Nanobody variants against a MoaF-related domain-containing protein from Kribbella

Target sequence: MKLIGHRVRVSYDSGAEYQVEYLSADKLRWSAVAGPTTGNSGIEEPTILELRDGVYWLNWLEADGTSISQVLDLNDLSLSEFSTYTTDTGDREKSFQQPAVVVLEQ

Starting nanobody, numbered sequentially along the chain: QVQLVESGGGLVQPGGSLRLSCAASGFTVEDYTMAWFRQAPGKEREGVSWLNADTGETTYVDSVKDRFTISRHNANNTVYLQMNMLKPEDTAIYYCAAGKHSGFFFPEGRFKYWGQGTQVTVSS

Predicted starting complex, target first:
Amino acid sequence: MKLIGHRVRVSYDSGAEYQVEYLSADKLRWSAVAGPTTGNSGIEEPTILELRDGVYWLNWLEADGTSISQVLDLNDLSLSEFSTYTTDTGDREKSFQQPAVVVLEQ
Amino acid sequence: QVQLVESGGGLVQPGGSLRLSCAASGFTVEDYTMAWFRQAPGKEREGVSWLNADTGETTYVDSVKDRFTISRHNANNTVYLQMNMLKPEDTAIYYCAAGKHSGFFFPEGRFKYWGQGTQVTVSS
């Protein structure tokens, strides 16, 4: 799949920014470069499906029960993200965001 | 019992400075991502600055970048917000908050502990 080996910068309206590298069909690495978690990094294990040429659906769970679902279109550099998470009161909340995406040099 | 107590707010002229303090008890500030939020009249509460628990790195929204500095003093278990070059637009109630983070996503709902707030008013 063409996604593997790409690095992107993802920028959210909140001011949070990440660099993401797609390492394999089931592994990505992220680094927070702006926002509340700046300096943190991690490895995620997404399920990745190619919906059509250059369009990917990525889904993963984080250790705290946060779920992330993304549709990344490399043809137009769009990203749509739906996520769910647990608040500090134990309630489940959802978020929908369309952060800006820039492909970084390999 | 966990407590966050803000102090140092007040009335200041445009261009002036204030230093806000957030004294924490019941937990160690070094173990939490500490943040300042603010809420202006008629507006939603917004994040202003963060101090990352794991790395010690600081982050600011663009509107306060280069004017505000978040810091922490571990011996006193206190977090500070130094506010310089204050503008009328900085008028708000300022809140200290503490949260733990994990993974990629860190929404505002993960800040478990909140102070009662301190008023900052910038006017001539």

Every structure and binding effect described here was predicted by computer, and none was measured.

1. Binding was modelled for Gly109Leu, in the nanobody's CDR3, and the mutation hurt it. Neither this variant nor the starting design could be placed on the target with confidence, so there were no reliable contacts to explain the loss. The starting design remained the running best.

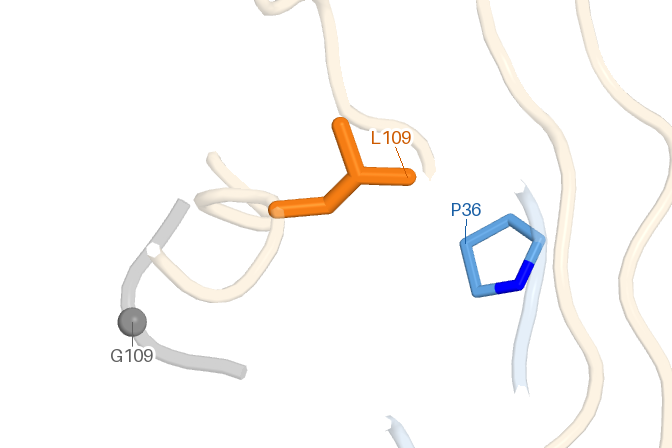
Gly109Leu near target Pro36, with the old binder laid onto the new pose and, as in all close-ups, the old side chain gray, the new one orange and target residues blue. Only one of the repeated predictions is pictured each time, with dashes for its possible hydrogen bonds; the discussion ignores those that don't recur across predictions.

2. It seemed that Phe104Val, also in CDR3, left predicted affinity lower. The mutation traded a large aromatic ring for a small branched side chain. The binding mode was uncertain with either residue, so the loss could not be tied to any part of the target.

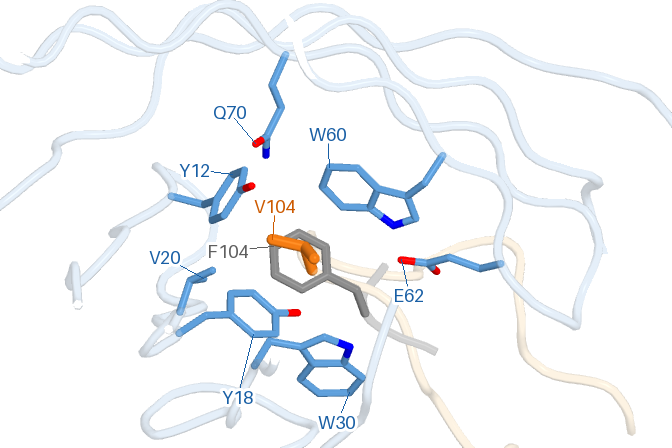
Phe104Val, with target residues including Tyr18, Trp30 and Glu62.

3. The neighboring mutation, Phe105Leu, left predicted affinity about as it was. Leucine preserved hydrophobic character without the ring, but tolerance in a design with no settled pose said little about what the position needed. Phe105 was kept.

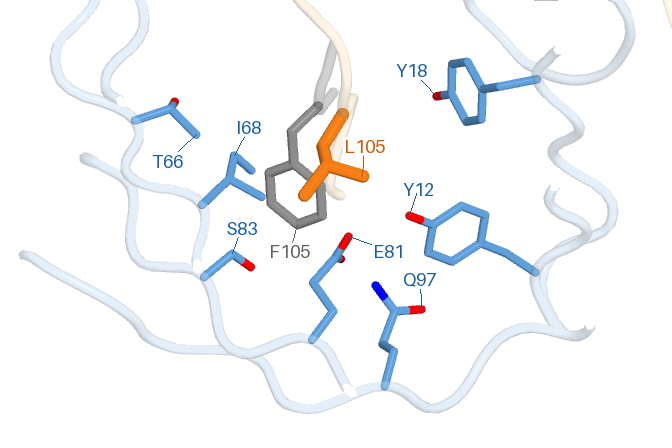
Phe105Leu, with target residues including Tyr18, Thr66 and Ile68.

4. The Phe104Glu variant looked, in the prediction, like a worse binder than the running best. It put a negative charge in place of a hydrophobic ring in CDR3. Again no dependable complex emerged, and the mutation was dropped.

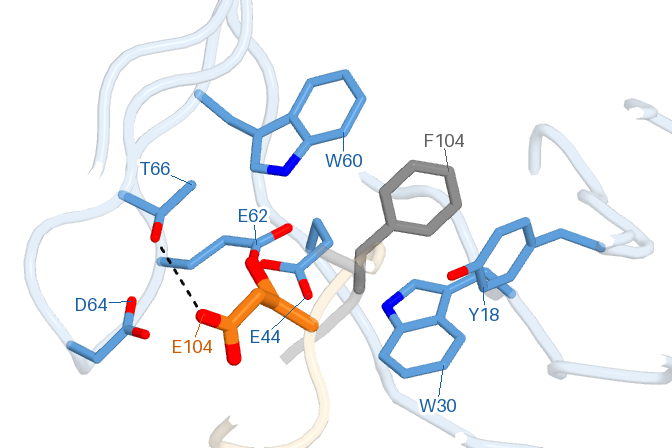
Phe104Glu, with target residues including Trp30, Glu44, Glu62 and Asp64.

5. Against the target, Glu57Arg/Phe104Pro made for a worse predicted binder. The first mutation reversed a charge in CDR2, while the second constrained the CDR3 backbone and removed an amide hydrogen. With two changes and no trustworthy pose, neither could be singled out as the cause.

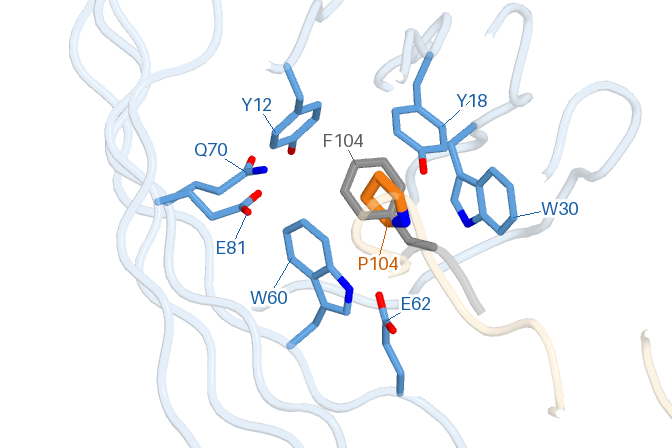
Phe104Pro, with target residues including Tyr18, Trp30 and Glu62.

6. Binding was computed for Phe104Leu, which weakened it. Leucine is closer to phenylalanine in size than valine is, yet this conservative exchange also fell short of the running best. The nanobody's placement was still unresolved, leaving no structural explanation.

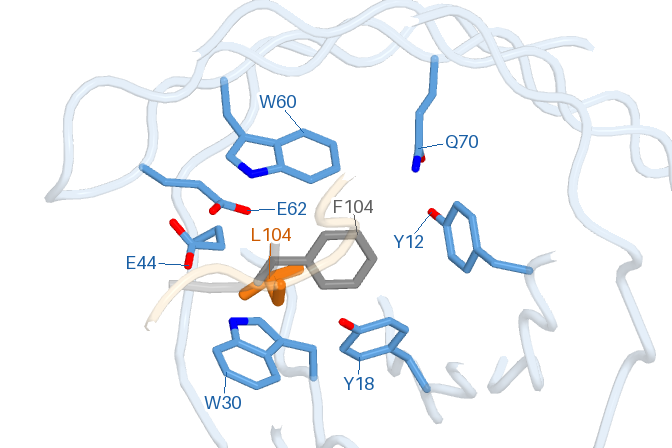
Phe104Leu, with target residues including Tyr18, Trp30 and Trp60.

7. Ser102Asn, in CDR3, appeared to leave predicted affinity where it was. One small polar side chain replaced another, and the docking was unreliable both before and after. Ser102 stayed.

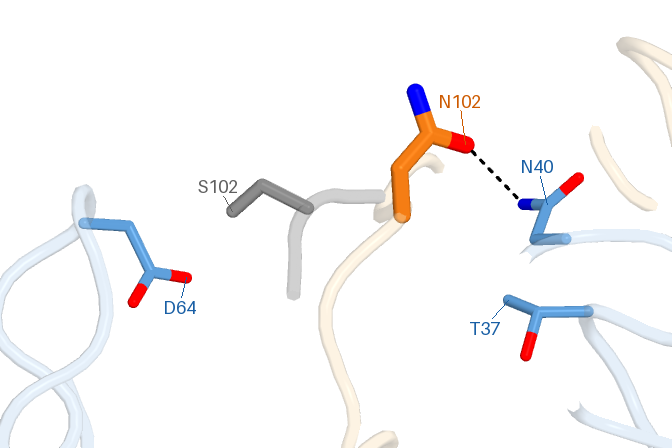
Ser102Asn, with target Thr37, Asn40 and Asp64.

8. Asn52Arg, in CDR2, weakened predicted affinity for the target. A compact neutral amide gave way to a long, positively charged side chain. Without a credible pose, the effects of size and charge could not be told apart, and Asn52 was retained.

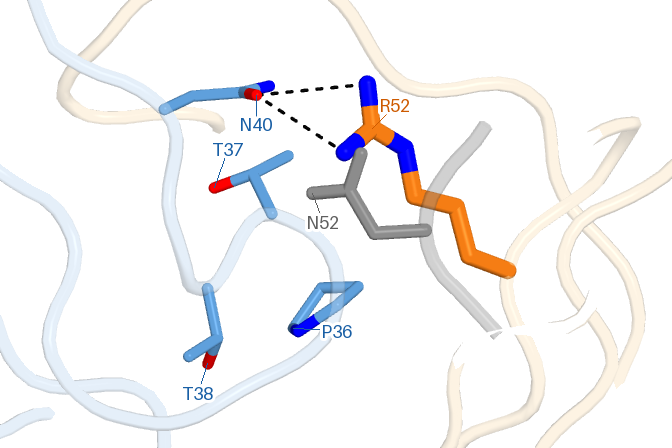
Asn52Arg, with target Pro36, Thr37, Thr38 and Asn40.

9. The Phe104Ile variant was modelled as a worse binder than the running best, and it too lacked a well-defined position on the target. Valine, leucine and isoleucine had now all done worse than phenylalanine here, which suggested that an aliphatic side chain was a poor substitute.

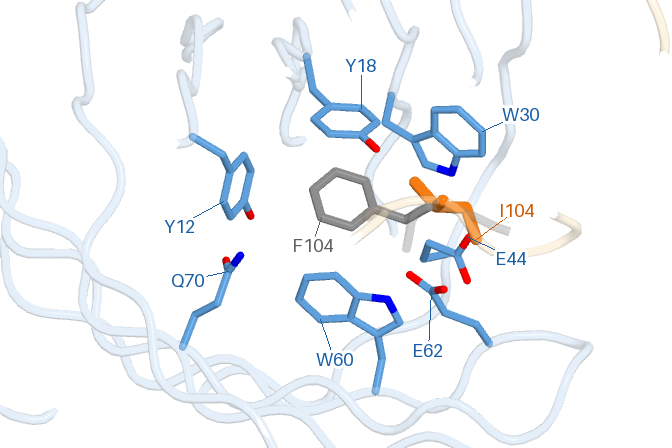
Phe104Ile, with target residues including Tyr18, Trp30 and Glu62.

10. Asn52Ile/Phe104Ile made for a weaker predicted binder, again with no reliable pose. Phe104Ile had already been unfavorable alone, so this result showed only that isoleucine at position 52 did not rescue it. The starting design was still the running best.

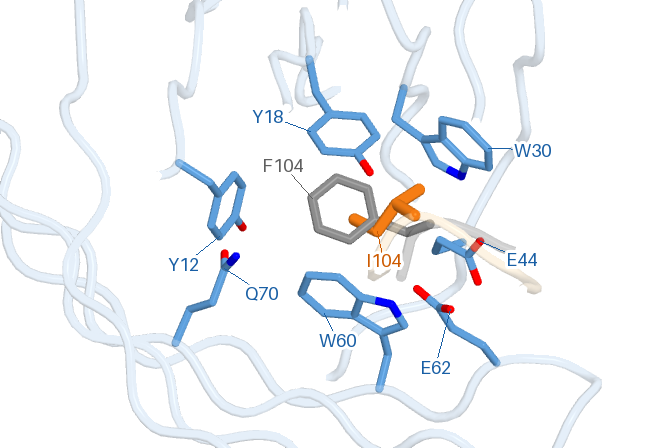
Phe104Ile in the double mutant, with target residues including Tyr18, Trp30 and Glu44.

11. Binding was modelled for Phe104Arg, which helped it greatly. The nanobody, previously unplaced, now adopted a confident pose. Arg104 formed a salt bridge with target Glu62 and lay against target Tyr18, Trp30 and Glu62, while its backbone hydrogen-bonded to target Tyr18 and Thr37.

Arginine suits a site that mixes aromatic and acidic residues, because its long stem and flat guanidinium group can rest against rings while its charge pairs with a carboxylate. That combination probably explained why it succeeded where the hydrophobic residues and glutamate had not. This variant became the running best.

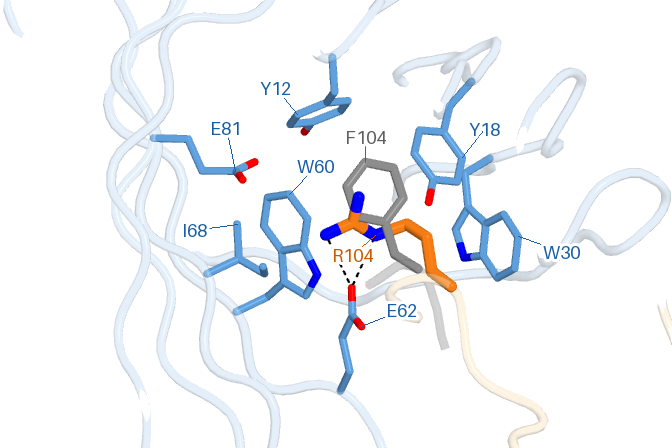
Phe104Arg, with target residues including Tyr18, Trp30 and Glu62.

12. It seemed that Ala53Gly/Gly56Asp, both in CDR2, left predicted affinity higher. Neither position made lasting contact with the target before or after, but a hydrogen bond appeared elsewhere, between the backbone of nanobody Gly103 and target Asn40. Moving a glycine within CDR2 may have altered the loop's preferred shape and helped the nanobody seat itself. Neither mutation was tested alone, and both were carried forward in the new running best.

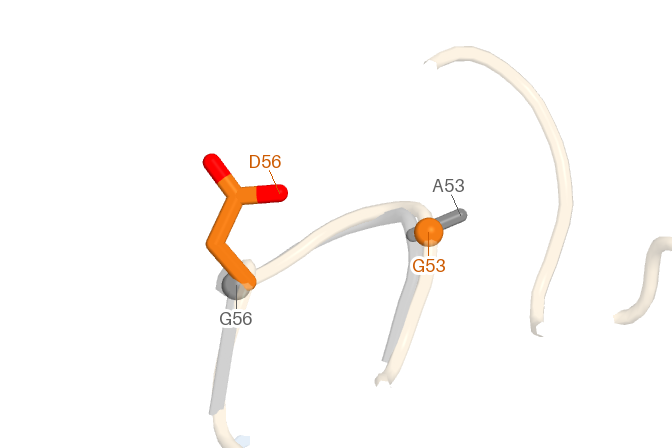
Ala53Gly/Gly56Asp, with no target residue close enough to be drawn.

13. Gly103Tyr, in CDR3, improved predicted affinity for the target. Glycine had offered only its backbone hydrogen bond to target Asn40. Tyrosine kept that bond, added another to target Glu44, and packed against target Trp30, Glu44, Glu62 and Asp64. A ring with a polar tip plausibly suited this patch, covering the tryptophan while offering an acid a hydrogen-bond donor. Tyr103 joined the running best.

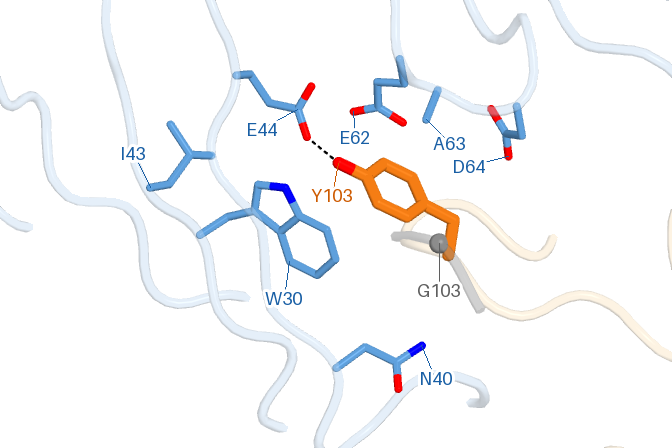
Gly103Tyr, with target residues including Trp30, Asn40, Glu44, Glu62 and Asp64.

14. The Phe105Arg variant looked like a far worse predicted binder than the running best. Nanobody Phe105 had rested against target Tyr85, and with arginine in its place the complex could no longer be modelled with confidence. The exchange that had helped one residue earlier in the loop thus did not transfer. Position 105 probably needed a nonpolar surface, which would also fit the earlier, less informative tolerance of leucine.

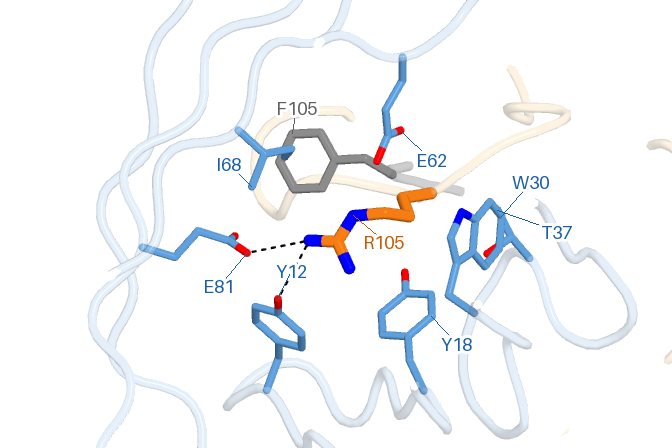
Phe105Arg, with target residues including Tyr18, Trp30 and Glu62.

15. Against the target, Phe105Ile/Phe106Tyr made for a much worse predicted binder. Ile105 still touched target Tyr85, and Tyr106 still lay against target Pro36 and Thr37, just as the two CDR3 phenylalanines had. The contacts therefore did not explain the drop. A poorer fit of the branched isoleucine or an awkwardly placed tyrosine hydroxyl were both possible, and both phenylalanines were kept.

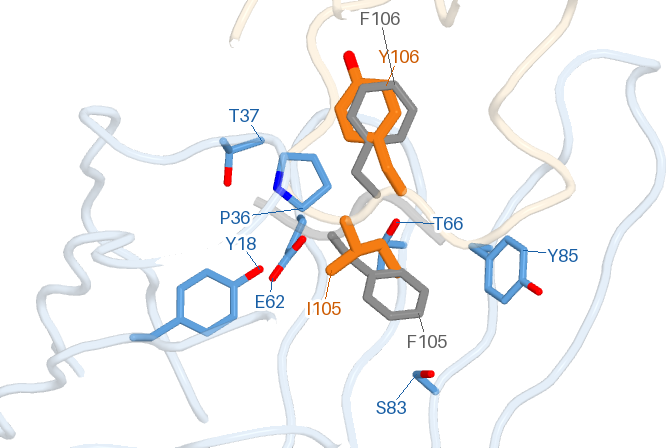
Phe105Ile/Phe106Tyr, with target residues including Pro36, Thr37 and Tyr85.

16. Binding was computed for Thr33Gln/Arg110Ser, which hurt it severely, and the pose became uncertain. Nanobody Thr33, in CDR1, had only grazed target Pro36. Arg110, in CDR3, had done much more: it formed a salt bridge with target Asp64, hydrogen-bonded to target Thr66 and the backbone of Thr86, and leaned on target Tyr85. Serine has neither the reach nor the charge to do the same. Losing Arg110 was the likelier cause, although no variant separated the two mutations.

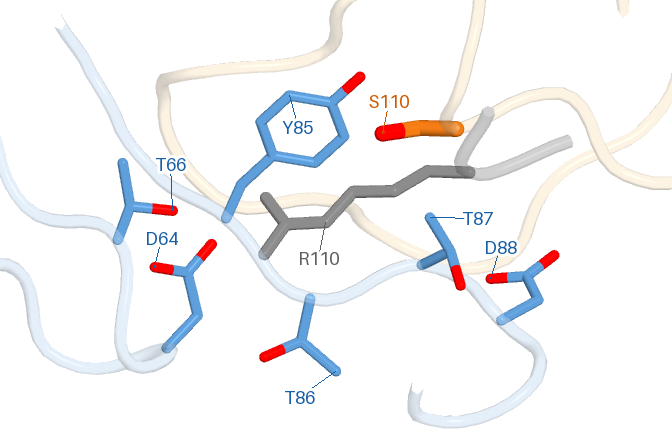
Arg110Ser, with target residues including Asp64, Thr66, Tyr85 and Thr86.

17. Asn52Ser appeared to leave predicted affinity lower. Nanobody Asn52 had packed against target Thr37 and hydrogen-bonded to target Asn40 and the backbone of Thr37 and Thr38. Serine merely brushed target Pro36, and nearby nanobody Thr55 lost its contact with target Gly39. Asparagine's amide can donate and accept several hydrogen bonds at once, and serine was probably too short to replace that network. Since the much longer arginine had also done worse, albeit in an unplaced design, a close size match seemed to matter.

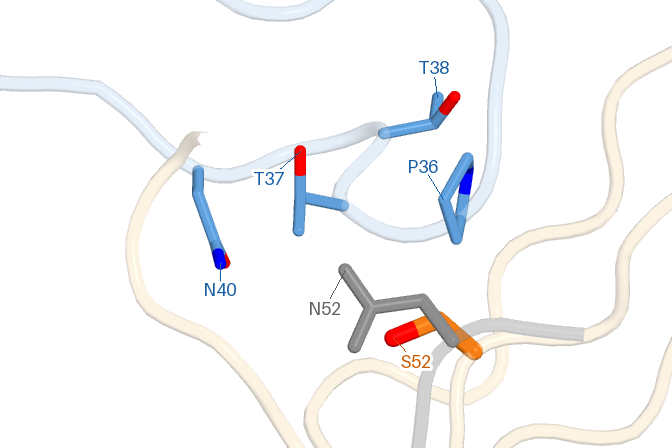
Asn52Ser, with target Pro36, Thr37, Thr38 and Asn40.

18. Tyr103Asp sharply weakened predicted affinity for the target. Aspartate retained the backbone hydrogen bond to target Asn40 and some contact with target Trp30. It lost the hydrogen bond to target Glu44 and the packing against Glu44, Glu62 and Asp64. Beyond removing the ring, the mutation brought a negative charge toward three acidic target residues, so repulsion likely added to the cost. Tyr103 stayed.

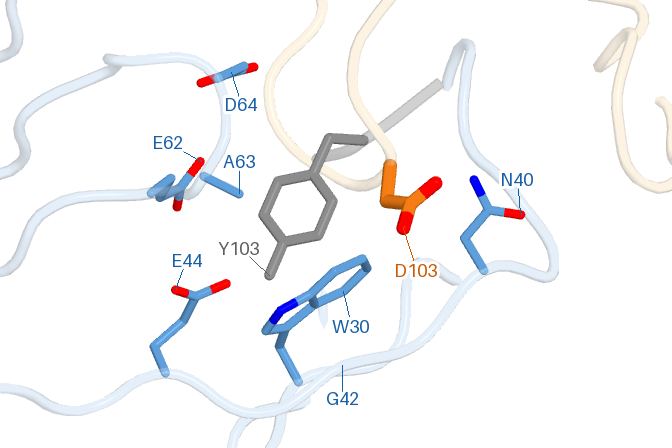
Tyr103Asp, with target residues including Trp30, Glu44, Glu62 and Asp64.

19. The Thr55Tyr variant, altered in CDR2, was modelled as a far worse binder than the running best. Nanobody Thr55 had hydrogen-bonded to the backbone of target Thr38 and sat against target Gly39. Tyrosine kept the Gly39 contact but lost the hydrogen bond, and nanobody Asn52 also lost its bond to the backbone of target Thr37. Tyrosine carries its hydroxyl much farther from the main chain, and its bulk may have disturbed the close approach of CDR2.

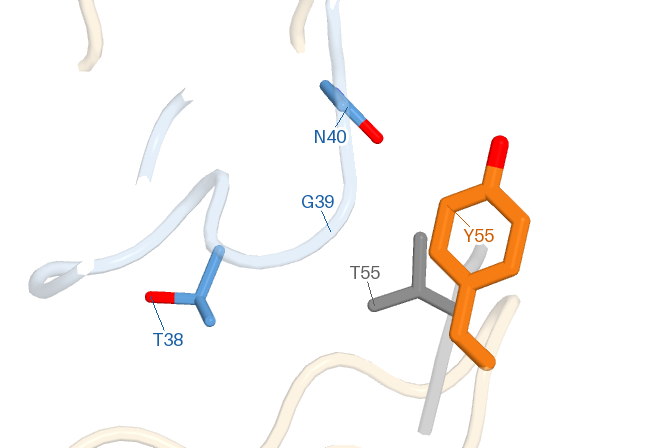
Thr55Tyr, with target Thr38, Gly39 and Asn40.

The best design overall was variant 13, which carried Ala53Gly/Gly56Asp/Gly103Tyr/Phe104Arg. It had a confidently modelled interface and was predicted to bind far better than the starting nanobody.

Final sequence: QVQLVESGGGLVQPGGSLRLSCAASGFTVEDYTMAWFRQAPGKEREGVSWLNGDTDETTYVDSVKDRFTISRHNANNTVYLQMNMLKPEDTAIYYCAAGKHSYRFFPEGRFKYWGQGTQVTVSS

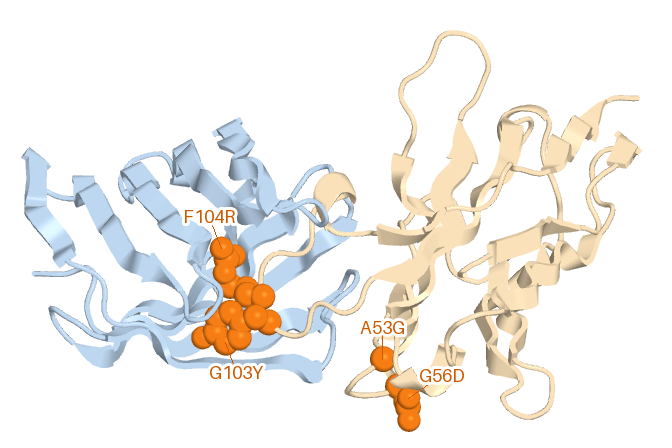
The whole final complex, with the target pale blue, the binder pale orange and the side chains that differ from the start shown as orange spheres.

The predictions favored a binder that met the target's mixed aromatic and acidic surface with matching chemistry from CDR3. That meant arginine at position 104, facing target Tyr18, Trp30 and Glu62, and tyrosine at 103, covering target Trp30 and hydrogen-bonding to Glu44. They also appeared to favor arginine at 110, paired with target Asp64, and phenylalanines at 105 and 106, against target Tyr85 and the Pro36–Thr37 loop respectively, though some of that evidence came from double mutants.

In CDR2, the predictions favored compact polar side chains, Asn52 and Thr55, which could hydrogen-bond to the target's backbone at Thr37 and Thr38. Gly53 and Asp56 helped as a pair without steadily touching the target. Nanobody Trp50, Glu57 and Thr59 added contacts along target Ala34 to Thr38, and His101, Pro107 and Lys112 met target Asp64, Tyr85 and Asp88 respectively, but their individual importance was not tested.

The changes to avoid, according to the predictions, were acidic residues at 103 or 104, aliphatic residues at 104, arginine at 105, a shorter or much longer side chain at 52, and a bulky ring at 55. Positive charge was favored where it had an acidic partner on the target, and aromatic bulk where there was a surface to cover without disturbing neighboring hydrogen bonds.